Designing a minibinder for a Limosilactobacillus phosphoglycerate mutase family protein

An arginine on a strand stands out at this site, where most other charged side chains are acidic and aromatic rings line the loops. The target is a phosphoglycerate mutase family protein from Limosilactobacillus, possibly a single domain of it, and the binder is a helical protein of 77 residues. Nothing here is measured in a laboratory: structures and binding outcomes alike are computed.

Target sequence: MGNNLGVITMELYLVRHGQSKANAAHILQGAKVDTALTSEGCQQAELTKERLLDQHFDRVYVSPLHRASETAKIIVGQSTTLTFDSRLVEFDYGSWDGQKIEDLLDQYPEYFHDPVYFSQSWKVSGGERYQQAQTRLKHFMDDLNGDADEKVLVVSHGMTIKLWVAQLLGLKHPENLAEPANASVTKISLTNGQPILKIYGG

Starting binder: MSLREELKERLRGFGYENPEELVDRIFEEFREAFESEDGDKYLDFAVRTIFFFYQKGEPMSVEEMVEFLKRRLEKRR

Computed backbone of the complex, before any changes:
């Protein structure tokens, strides 16, 4: 008797890539800047691999940005098929992409206090609105199709994962979540399409 | 309320856990700035910086944050 009475649960594992050179240098890194992992970033990914050793992933999706694909290859190894999907890229910070965080904090003080963060940045940077990023993530989720009991790994980015979880849980204020740490794991169970957050940034 | 207590409250307000060590070190390193007539500006500057790195999921150690703030204060001349 293993019957769940018609209940289907997909387990979604979201991993933020390990520390990149831009992270370590405090350079804002979105969809256009794509620096490699640091040695610390690789070590973080190895630790995440160890934490996930008891998991079997039926599907693995990865952002096409190299910091995400490098992290994914460490976690799942060479034998696992990776599916690249551009909807998983980091938030587009527009003209702020590649700039030093200290310079942005000086130049745009009205954009970096609670609860603003990046919710208004598009007005001056020309980047994404939160809703645009959430729309591409909704389309990814719709295509993912949770009709079977599967475990799905997604390797993506900090701001993208934050906005994704905020959307799934219906949070009115995404800033009630901090971005998850580099190489951290976020686990969501989708039971008949209904999300339950089990781990955030663990 | 003192600026020290205000800094603690603002950090707790956006979810920063256990701000006491960081606040103590900031006031040790930047006492003159916080005691100046521009103390509120230095408070806003510190809060903005700490908020950003907390929200980014890239929190610095106490030592790293103090050094980051030092570098920015030196640049603001």
């Amino acid at each position: 008797m293993g019957n769940n009475l018609g209940v289907i649960t997909m387990e979604l594992y979201l991993v933020r890539h390990g520390q990149s050179k831009a992270n370590a240098a405090h350079i804002l890194q979105g969809a256009k800047v794509d620096t490699a992992l640091t040695s610390e970033g690789c070590q973080q990914a190895e630790l995440t691999k160890e934490r996930l050793l008891d998991q079997h992933f039926d599907r693995v999706y990865v952002s096409p940005l190299h910091r995400a694909s490098e992290t994914a290859k460490i976690i799942v190894g060479q034998s696992t098929t990776l599916t690249f999907d551009s909807r998983l890229v980091e938030f587009d910070y527009g003209s702020w992409d590649g700039q030093k965080i200290e310079d942005l904090l000086d130049q745009y003080p009205e954009y970096f206090h609670d609860p603003v963060y990046f919710s208004q940045s598009w007005k001056v940077s020309g980047g994404e609105r939160y809703q645009q990023a959430q729309t591409r993530l909704k389309h990814f989720m719709d295509d993912l199709n949770g009709d079977a009991d599967e475990k799905v790994l997604v390797v993506s980015h900090g701001m993208t994962i934050k906005l994704w979880v905020a959307q799934l849980l219906g949070l009115k204020h995404p800033e009630n979540l901090a971005e998850p740490a580099n190489a951290s794991v976020t686990k969501i169970s989708l039971t008949n399409g209904q999300p339950i957050l089990k781990i955030y940034g663990g | 309320m003192s600026l020290r207590e205000e800094l603690k409250e603002r950090l707790r307000g956006f979810g920063y856990e256990n701000p006491e060590e960081l606040v103590d070190r900031i006031f040790e390193e930047f006492r003159e700035a916080f005691e100046s007539e521009d103390g509120d500006k230095y408070l806003d500057f510190a809060v903005r910086t700490i908020f950003f790195f907390y929200q980014k999921g890239e929190p610095m150690s106490v030592e790293e944050m103090v050094e980051f703030l030092k570098r920015r204060l030196e640049k603001r001349r």

Each step changes the parent, meaning the best design so far. Below, residues numbered 45 to 76 belong to the binder, and all others to the target.

Step 1. Q: Gln55, on binder helix 3, lies against target Tyr117 and hydrogen-bonds to Lys162 and the Glu175 backbone. Loop residue Met60 rests on His26. Does Gln55Met + Met60Leu reduce predicted affinity? A: No, it seems steady, and the parent stays. Met55 trades those bonds for contact with Ala178 and keeps a backbone bond to Glu179, while Leu60 only grazes His26. Nonpolar contact may offset the lost bonds.

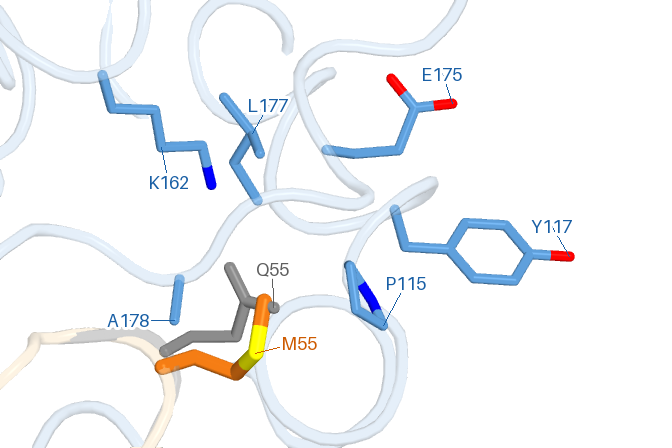
Gln55Met near target Tyr117, Lys162 and Glu175, with the old side chain gray, the new one orange and target residues blue. These views use one predicted model apiece and draw its polar contacts as dashes; the text follows the consensus of the predictions, so the two can differ.

Step 2. Q: Tyr54, on helix 3, just brushes target Ala178, and Gln55 bonds to Lys162 and Glu175. Following Tyr54His + Gln55Met, how does binding compare with the parent's? A: It is predicted to be comparable, so neither change is kept. His54 is as peripheral as the tyrosine, and Met55 again meets Ala178. Both substitutions appear tolerated.

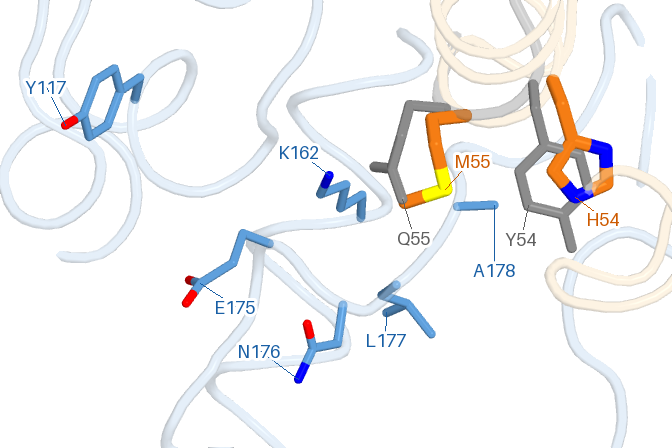
Gln55Met and Tyr54His near target Tyr117, Glu175 and Ala178.

Step 3. Q: Arg48, on helix 3, leans on target Pro109, Gln55 bonds to Lys162 and Glu175, and loop residue Lys75 forms a salt bridge with Glu102. Does Arg48Ala + Gln55Met + Lys75Arg make a better binder? A: No, a worse one in the prediction, and it is dropped. Ala48 touches Phe112 instead, Met55 meets Ala178, and Arg75 bridges to Glu102, Asp103 and Asp106. Since Met55 is tolerated earlier and Arg75 adds partners, shortening Arg48 is the likeliest cost.

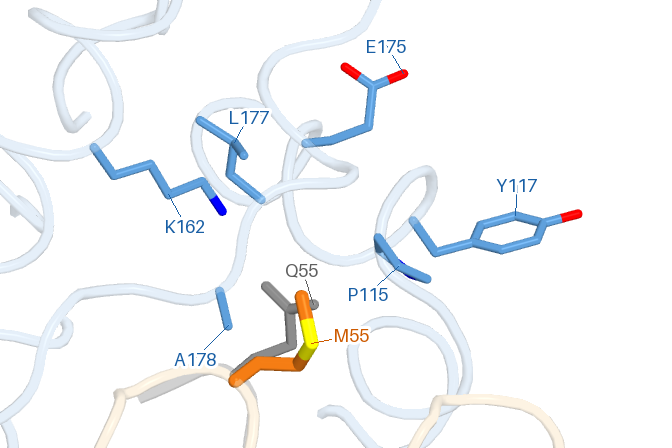
Gln55Met near target Tyr117, Lys162, Glu175 and Ala178.

Step 4. Q: Phe45, on helix 3, skims target Asp106, Arg48 leans on Pro109, and Arg71, on helix 4, pairs with Glu102. Does Phe45Tyr + Arg48Ser + Arg71Glu make the binder stickier? A: No, it is modelled as less sticky, and the parent stays. Tyr45 reaches Leu105 and Ser48 touches Phe112, but Glu71 puts a negative charge beside Glu102. Repulsion there and the shortened residue 48 could both contribute.

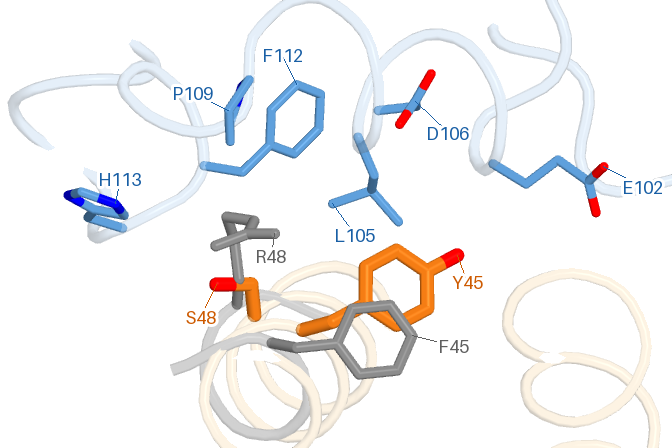
Arg48Ser and Phe45Tyr near target Leu105, Asp106, Pro109 and Phe112.

Step 5. Q: Arg48 contacts target Pro109, and Tyr54 brushes Ala178. Will Arg48Ser + Tyr54His let the binder engage more strongly? A: No, less strongly by prediction, so the pair is discarded. Ser48 hardly reaches Phe112 and His113, while His54 stays marginal. Because His54 is tolerated in step 2, the loss probably comes from removing arginine's long reach to the target.

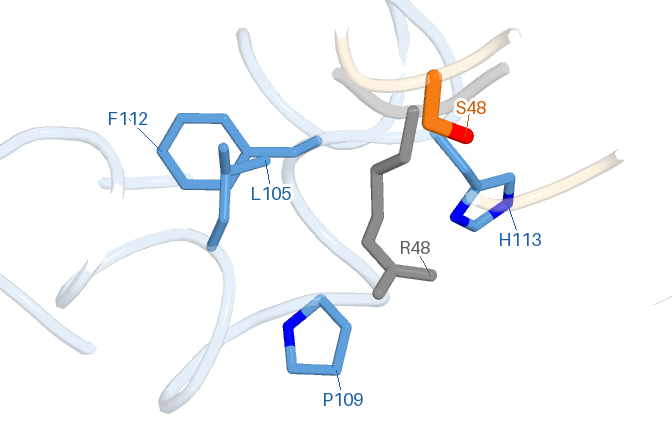
Arg48Ser near target Pro109, Phe112 and His113.

Step 6. Q: Arg48 contacts target Pro109, Gln55 bonds to Lys162 and Glu175, and Val62, on helix 4, has no lasting partner. What does Arg48Gln + Gln55Phe + Val62Pro do to predicted affinity? A: It falls, and the parent stays. Phe55 spreads across Pro115, Glu175, Leu177 and Ala178, and Pro62 remains unengaged. Gln48 only grazes His113, and neighbouring Thr49 loses Leu105. The new ring may not repay these losses.

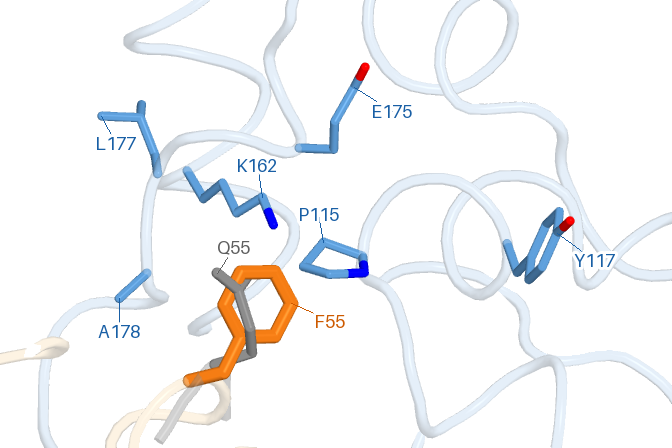
Gln55Phe near target Pro115, Glu175, Leu177 and Ala178.

Step 7. Q: Loop residue Glu58 forms a salt bridge with target Arg16 and a hydrogen bond with Asn23, while Arg48 leans on Pro109. Does Arg48Ser + Glu58Tyr reduce predicted affinity? A: Yes, sharply, and the variant is dropped. It cannot be placed reliably on the target, so its contacts are unknown. The fall exceeds those of the earlier Ser48 designs, suggesting a further cost from losing the acid opposite Arg16.

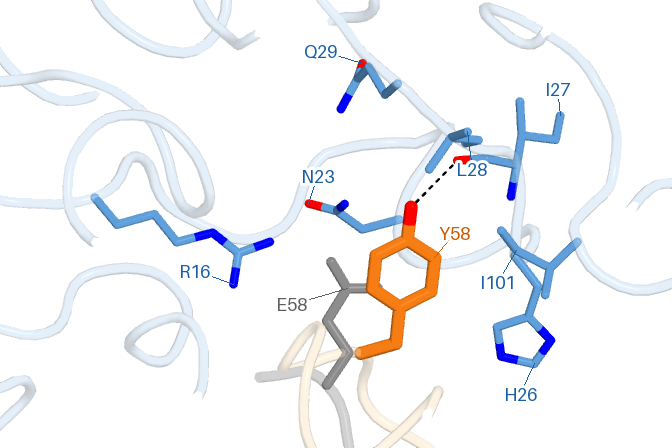
Glu58Tyr with target Arg16, Asn23 and His26.

Step 8. Q: Phe53, on helix 3, lies against target His26 and Ile101, and Arg71 pairs with Glu102. Following Phe53Ser + Arg71Lys, how does binding compare with the parent's? A: It is predicted to be far worse, and the parent stays. No dependable bound structure emerges. Lysine preserves the charge whereas serine removes a whole ring, so Phe53Ser is the stronger suspect, though it is not tested alone.

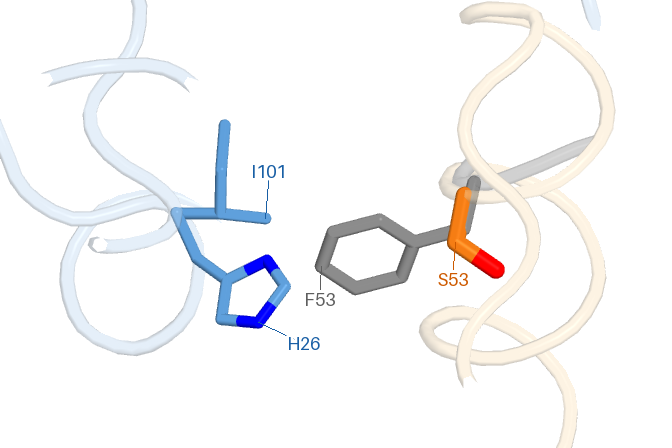
Phe53Ser with target His26 and Ile101.

Step 9. Q: Loop residue Gly57 lies lightly against target Arg16 and the stretch from Glu179 to Asn182, and Glu58 binds Arg16 and Asn23. Does Gly57His + Glu58Asn make a better binder? A: No, a much worse one as computed, and it is set aside. His57 presses on Pro180 and Ala181, while Asn58 bonds to His26 instead of its old partners. Contacts also rearrange along helices 3 and 4. The lost salt bridge and added bulk at the glycine are both plausible causes.

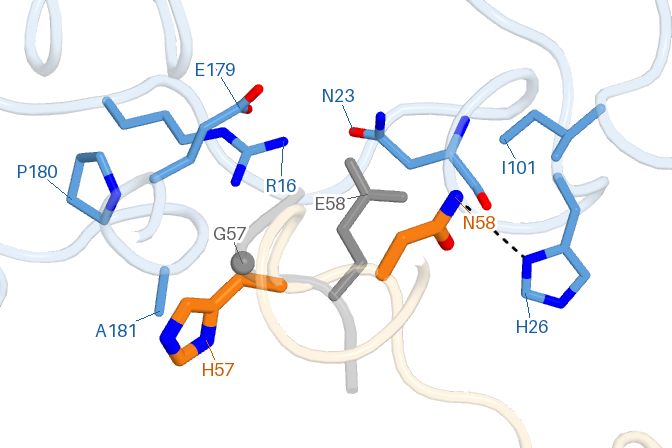
Gly57His and Glu58Asn near target Arg16, His26, Pro180 and Ala181.

Step 10. Q: Phe45 skims target Asp106. Lys56, on helix 3, forms a salt bridge with Glu179, hydrogen-bonds to Tyr93, and bonds through its backbone to Arg16 and Tyr117. Does Phe45Leu + Lys56Arg make the binder stickier? A: No, it is predicted to be less sticky, so the parent stays. Arg56 keeps most of these interactions but loses the Tyr117 bond, and Leu45 only brushes His113. Arginine's broader tip may fit less well, but the contacts do not settle the cause.

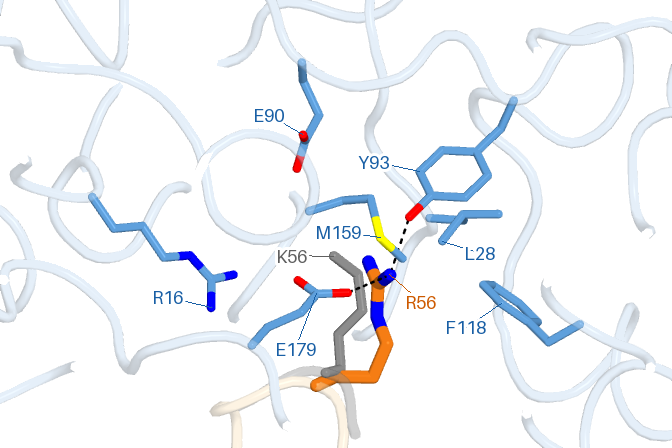
Lys56Arg near target Arg16, Glu90, Tyr93 and Glu179.

Step 11. Q: Phe52, on helix 3, nestles among target Ile101, Leu105, Phe112, Tyr117 and Phe118. Tyr54 brushes Ala178, and Glu58 pairs with Arg16. Will Phe52Leu + Tyr54Arg + Glu58Lys let the binder engage more strongly? A: No, far less strongly in the model, and all are rejected. The binder shifts, Leu52 loses Tyr117 and Phe118, and Arg54 just grazes Ala181. Lys58 moves to Gln19, Ala24 and His26. An underfilled hydrophobic patch and a reversed charge near Arg16 probably both hurt.

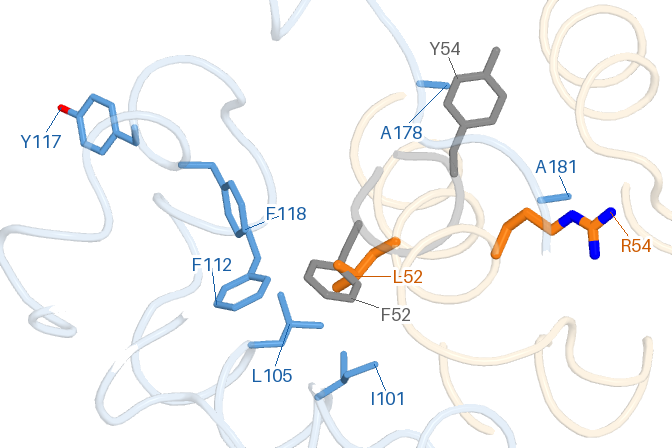
Phe52Leu and Tyr54Arg near target Ile101, Phe112, Tyr117, Phe118 and Ala181.

Step 12. Q: Gln55 bonds to target Lys162 and Glu175, Arg71 pairs with Glu102, and Arg72, also on helix 4, touches Glu102 and pairs with Asp106. What does Gln55Lys + Arg71Ile + Arg72Trp do to predicted affinity? A: It rises, and this design becomes the parent. Lys55 forms salt bridges with Asp114 and Glu175 while keeping Tyr117 and the bonds to the target's backbone. Ile71 has no steady partner, and Trp72 lies on Asp106. A positive charge between acids is a likely source of the gain, although no change is isolated.

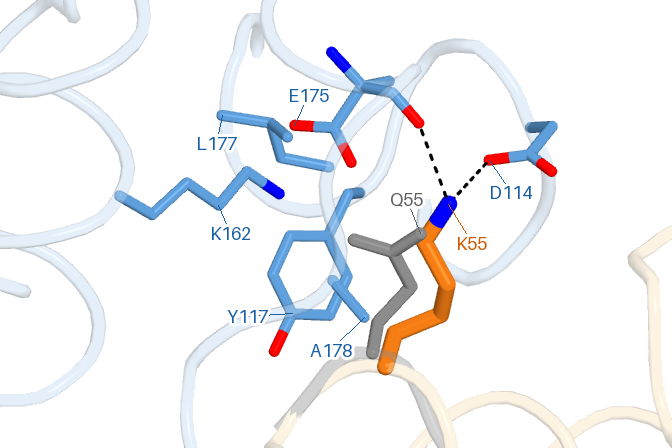
Gln55Lys near target Asp114, Tyr117 and Glu175.

Step 13. Q: Arg48 now bonds to the target's Leu105 backbone and lies along Leu105, Pro109 and Phe112. Lys55 bridges Asp114 and Glu175. Does Arg48Asn + Lys55Ala reduce predicted affinity? A: Yes, greatly, and the parent stays. Asn48 bonds to His113, Ala55 keeps only the backbone bond to Glu179, and Phe51 loses Phe112, His113 and Asp114. Shortening both long, positive side chains seems to loosen helix 3 from this target loop.

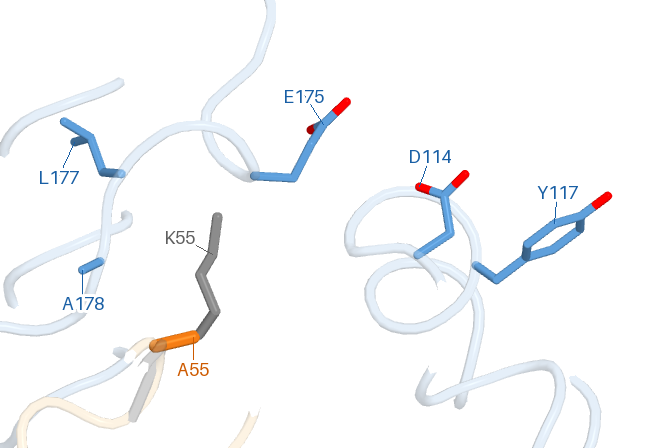
Lys55Ala near target Asp114, Tyr117 and Glu175.

Step 14. Q: Lys55 pairs with target Asp114 and Glu175, Lys56 with Glu90 and Glu179, and Glu58 with Arg16. Following Lys55Asn + Lys56Tyr + Glu58His, how does binding compare with the parent's? A: It is expected to be far worse, and nothing is kept. The binder moves, leaving Asn55 against Ala178, Tyr56 scarcely at Glu179, and His58 skimming Asn23 and His26. Losing all these salt bridges together likely explains the fall.

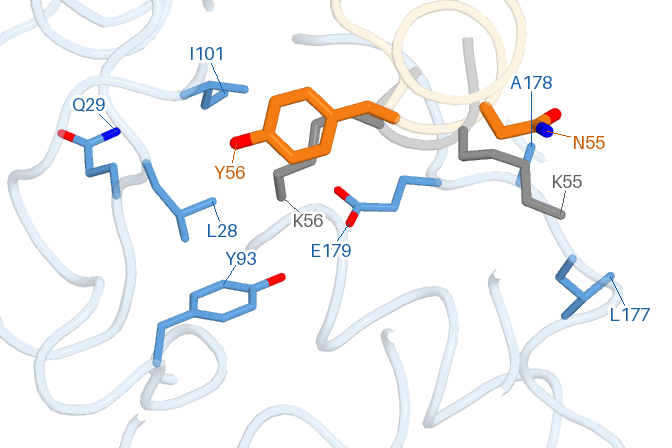
Lys56Tyr and Lys55Asn near target Tyr93, Ala178 and Glu179.

Step 15. Q: Lys55 bridges target Asp114 and Glu175, Met60 rests on His26, and Trp72 lies on Asp106. Does Lys55Met + Met60Leu + Trp72Arg make a better binder? A: No, a worse one by prediction, so the parent stays. Met55 touches Tyr117, Glu175 and Ala178 but cannot form salt bridges. Leu60 grazes His26, and Arg72 pairs with Glu102 and Asp106. Methionine appears to match glutamine in step 1 yet fall short of lysine here, suggesting that the charge matters.

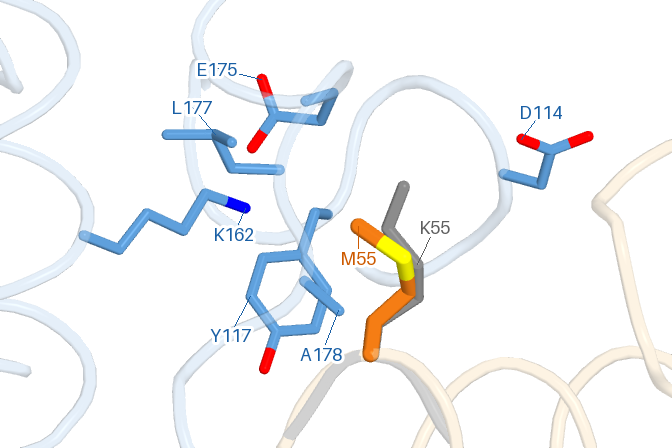
Lys55Met near target Asp114, Tyr117, Glu175 and Ala178.

Step 16. Q: Val62 has no lasting target contact, and Trp72 lies on Asp106. Does Val62Pro + Trp72Arg make the binder stickier? A: Yes, it is predicted to be stickier and becomes the parent. Arg72 pairs with Asp103 and Asp106, and Ile71 now touches Glu102, although Lys75 and Arg76 lose their salt bridges. Arginine probably suits this acidic helix better than tryptophan. Pro62 makes no steady contact, so the interface does not explain any part it plays.

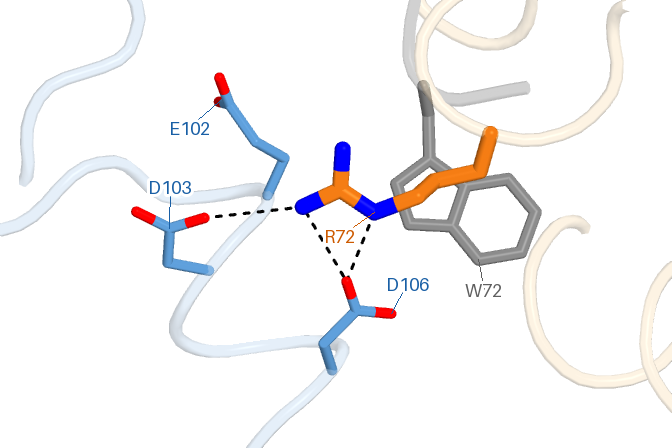
Trp72Arg near target Glu102, Asp103 and Asp106.

Step 17. Q: Arg48 bonds to the target's Leu105 backbone and touches Pro109 and Phe112. Phe53 lies against His26 and Ile101, and Lys55 bridges Asp114 and Glu175. Will Arg48Phe + Phe53Tyr + Lys55Pro let the binder engage more strongly? A: No, far less strongly as computed, and the parent stays. The bound arrangement is too uncertain to read. Positive charges disappear, and proline may distort helix 3, but the causes cannot be separated.

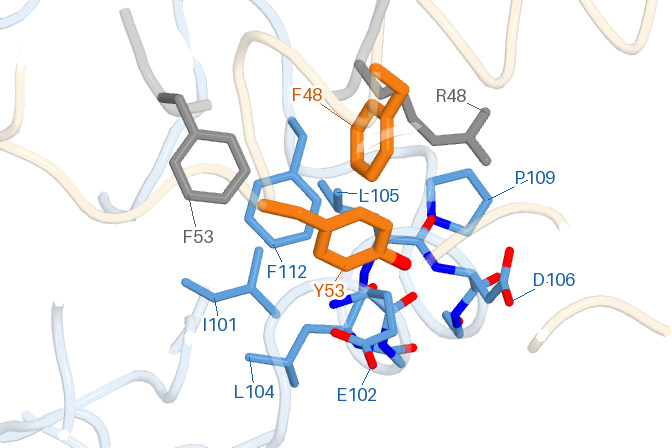
Arg48Phe and Phe53Tyr near target Ile101, Leu105, Pro109 and Phe112, with the variant laid onto the earlier design's pose.

The best design overall comes from step 16. It carries Gln55Lys + Val62Pro + Arg71Ile, with Arg72 restored. It is predicted to bind far better than the starting design, and its interface is modelled with confidence.

Final binder: MSLREELKERLRGFGYENPEELVDRIFEEFREAFESEDGDKYLDFAVRTIFFFYKKGEPMSPEEMVEFLKIRLEKRR

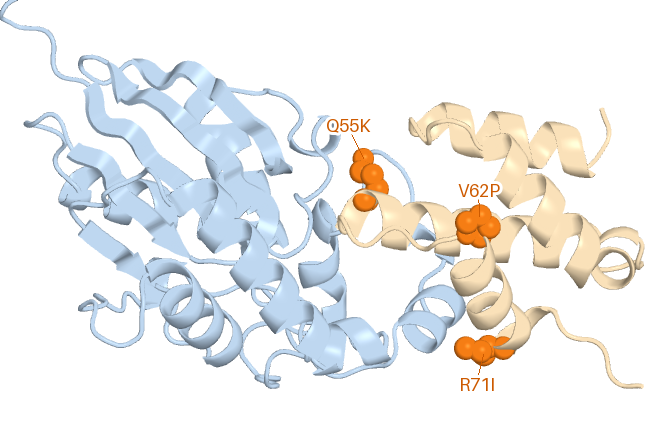
The final complex, with the target pale blue, the binder pale orange and side chains that differ from the start as orange spheres.

What does this target want from a binder? The predictions favor an aromatic centre on helix 3, with Phe51 against the target's Phe112 loop, Phe52 among Ile101, Leu105, Phe112 and Phe118, and Phe53 against His26 and Ile101. Thr49, Met60 and Phe68 add contact around it. Phe51, Thr49 and Phe68 are never varied, so only their contacts support them.

Around that centre, the predictions favor matched charges: Lys55 for Asp114 and Glu175, Lys56 for Glu90 and Glu179, Glu58 for Arg16, and Arg72 for Asp103 and Asp106. Position 48 appears to need arginine's long reach to Leu105 and Pro109, while positions 54, 60 and 71 seem more forgiving.

The predictions disfavor designs that replace Arg48 or Lys56, shrink Phe52 or Phe53, enlarge Gly57, remove the charge at 55 or 58, or set an acid beside target Glu102. Each of these is tried only alongside other changes, so its individual cost remains an inference.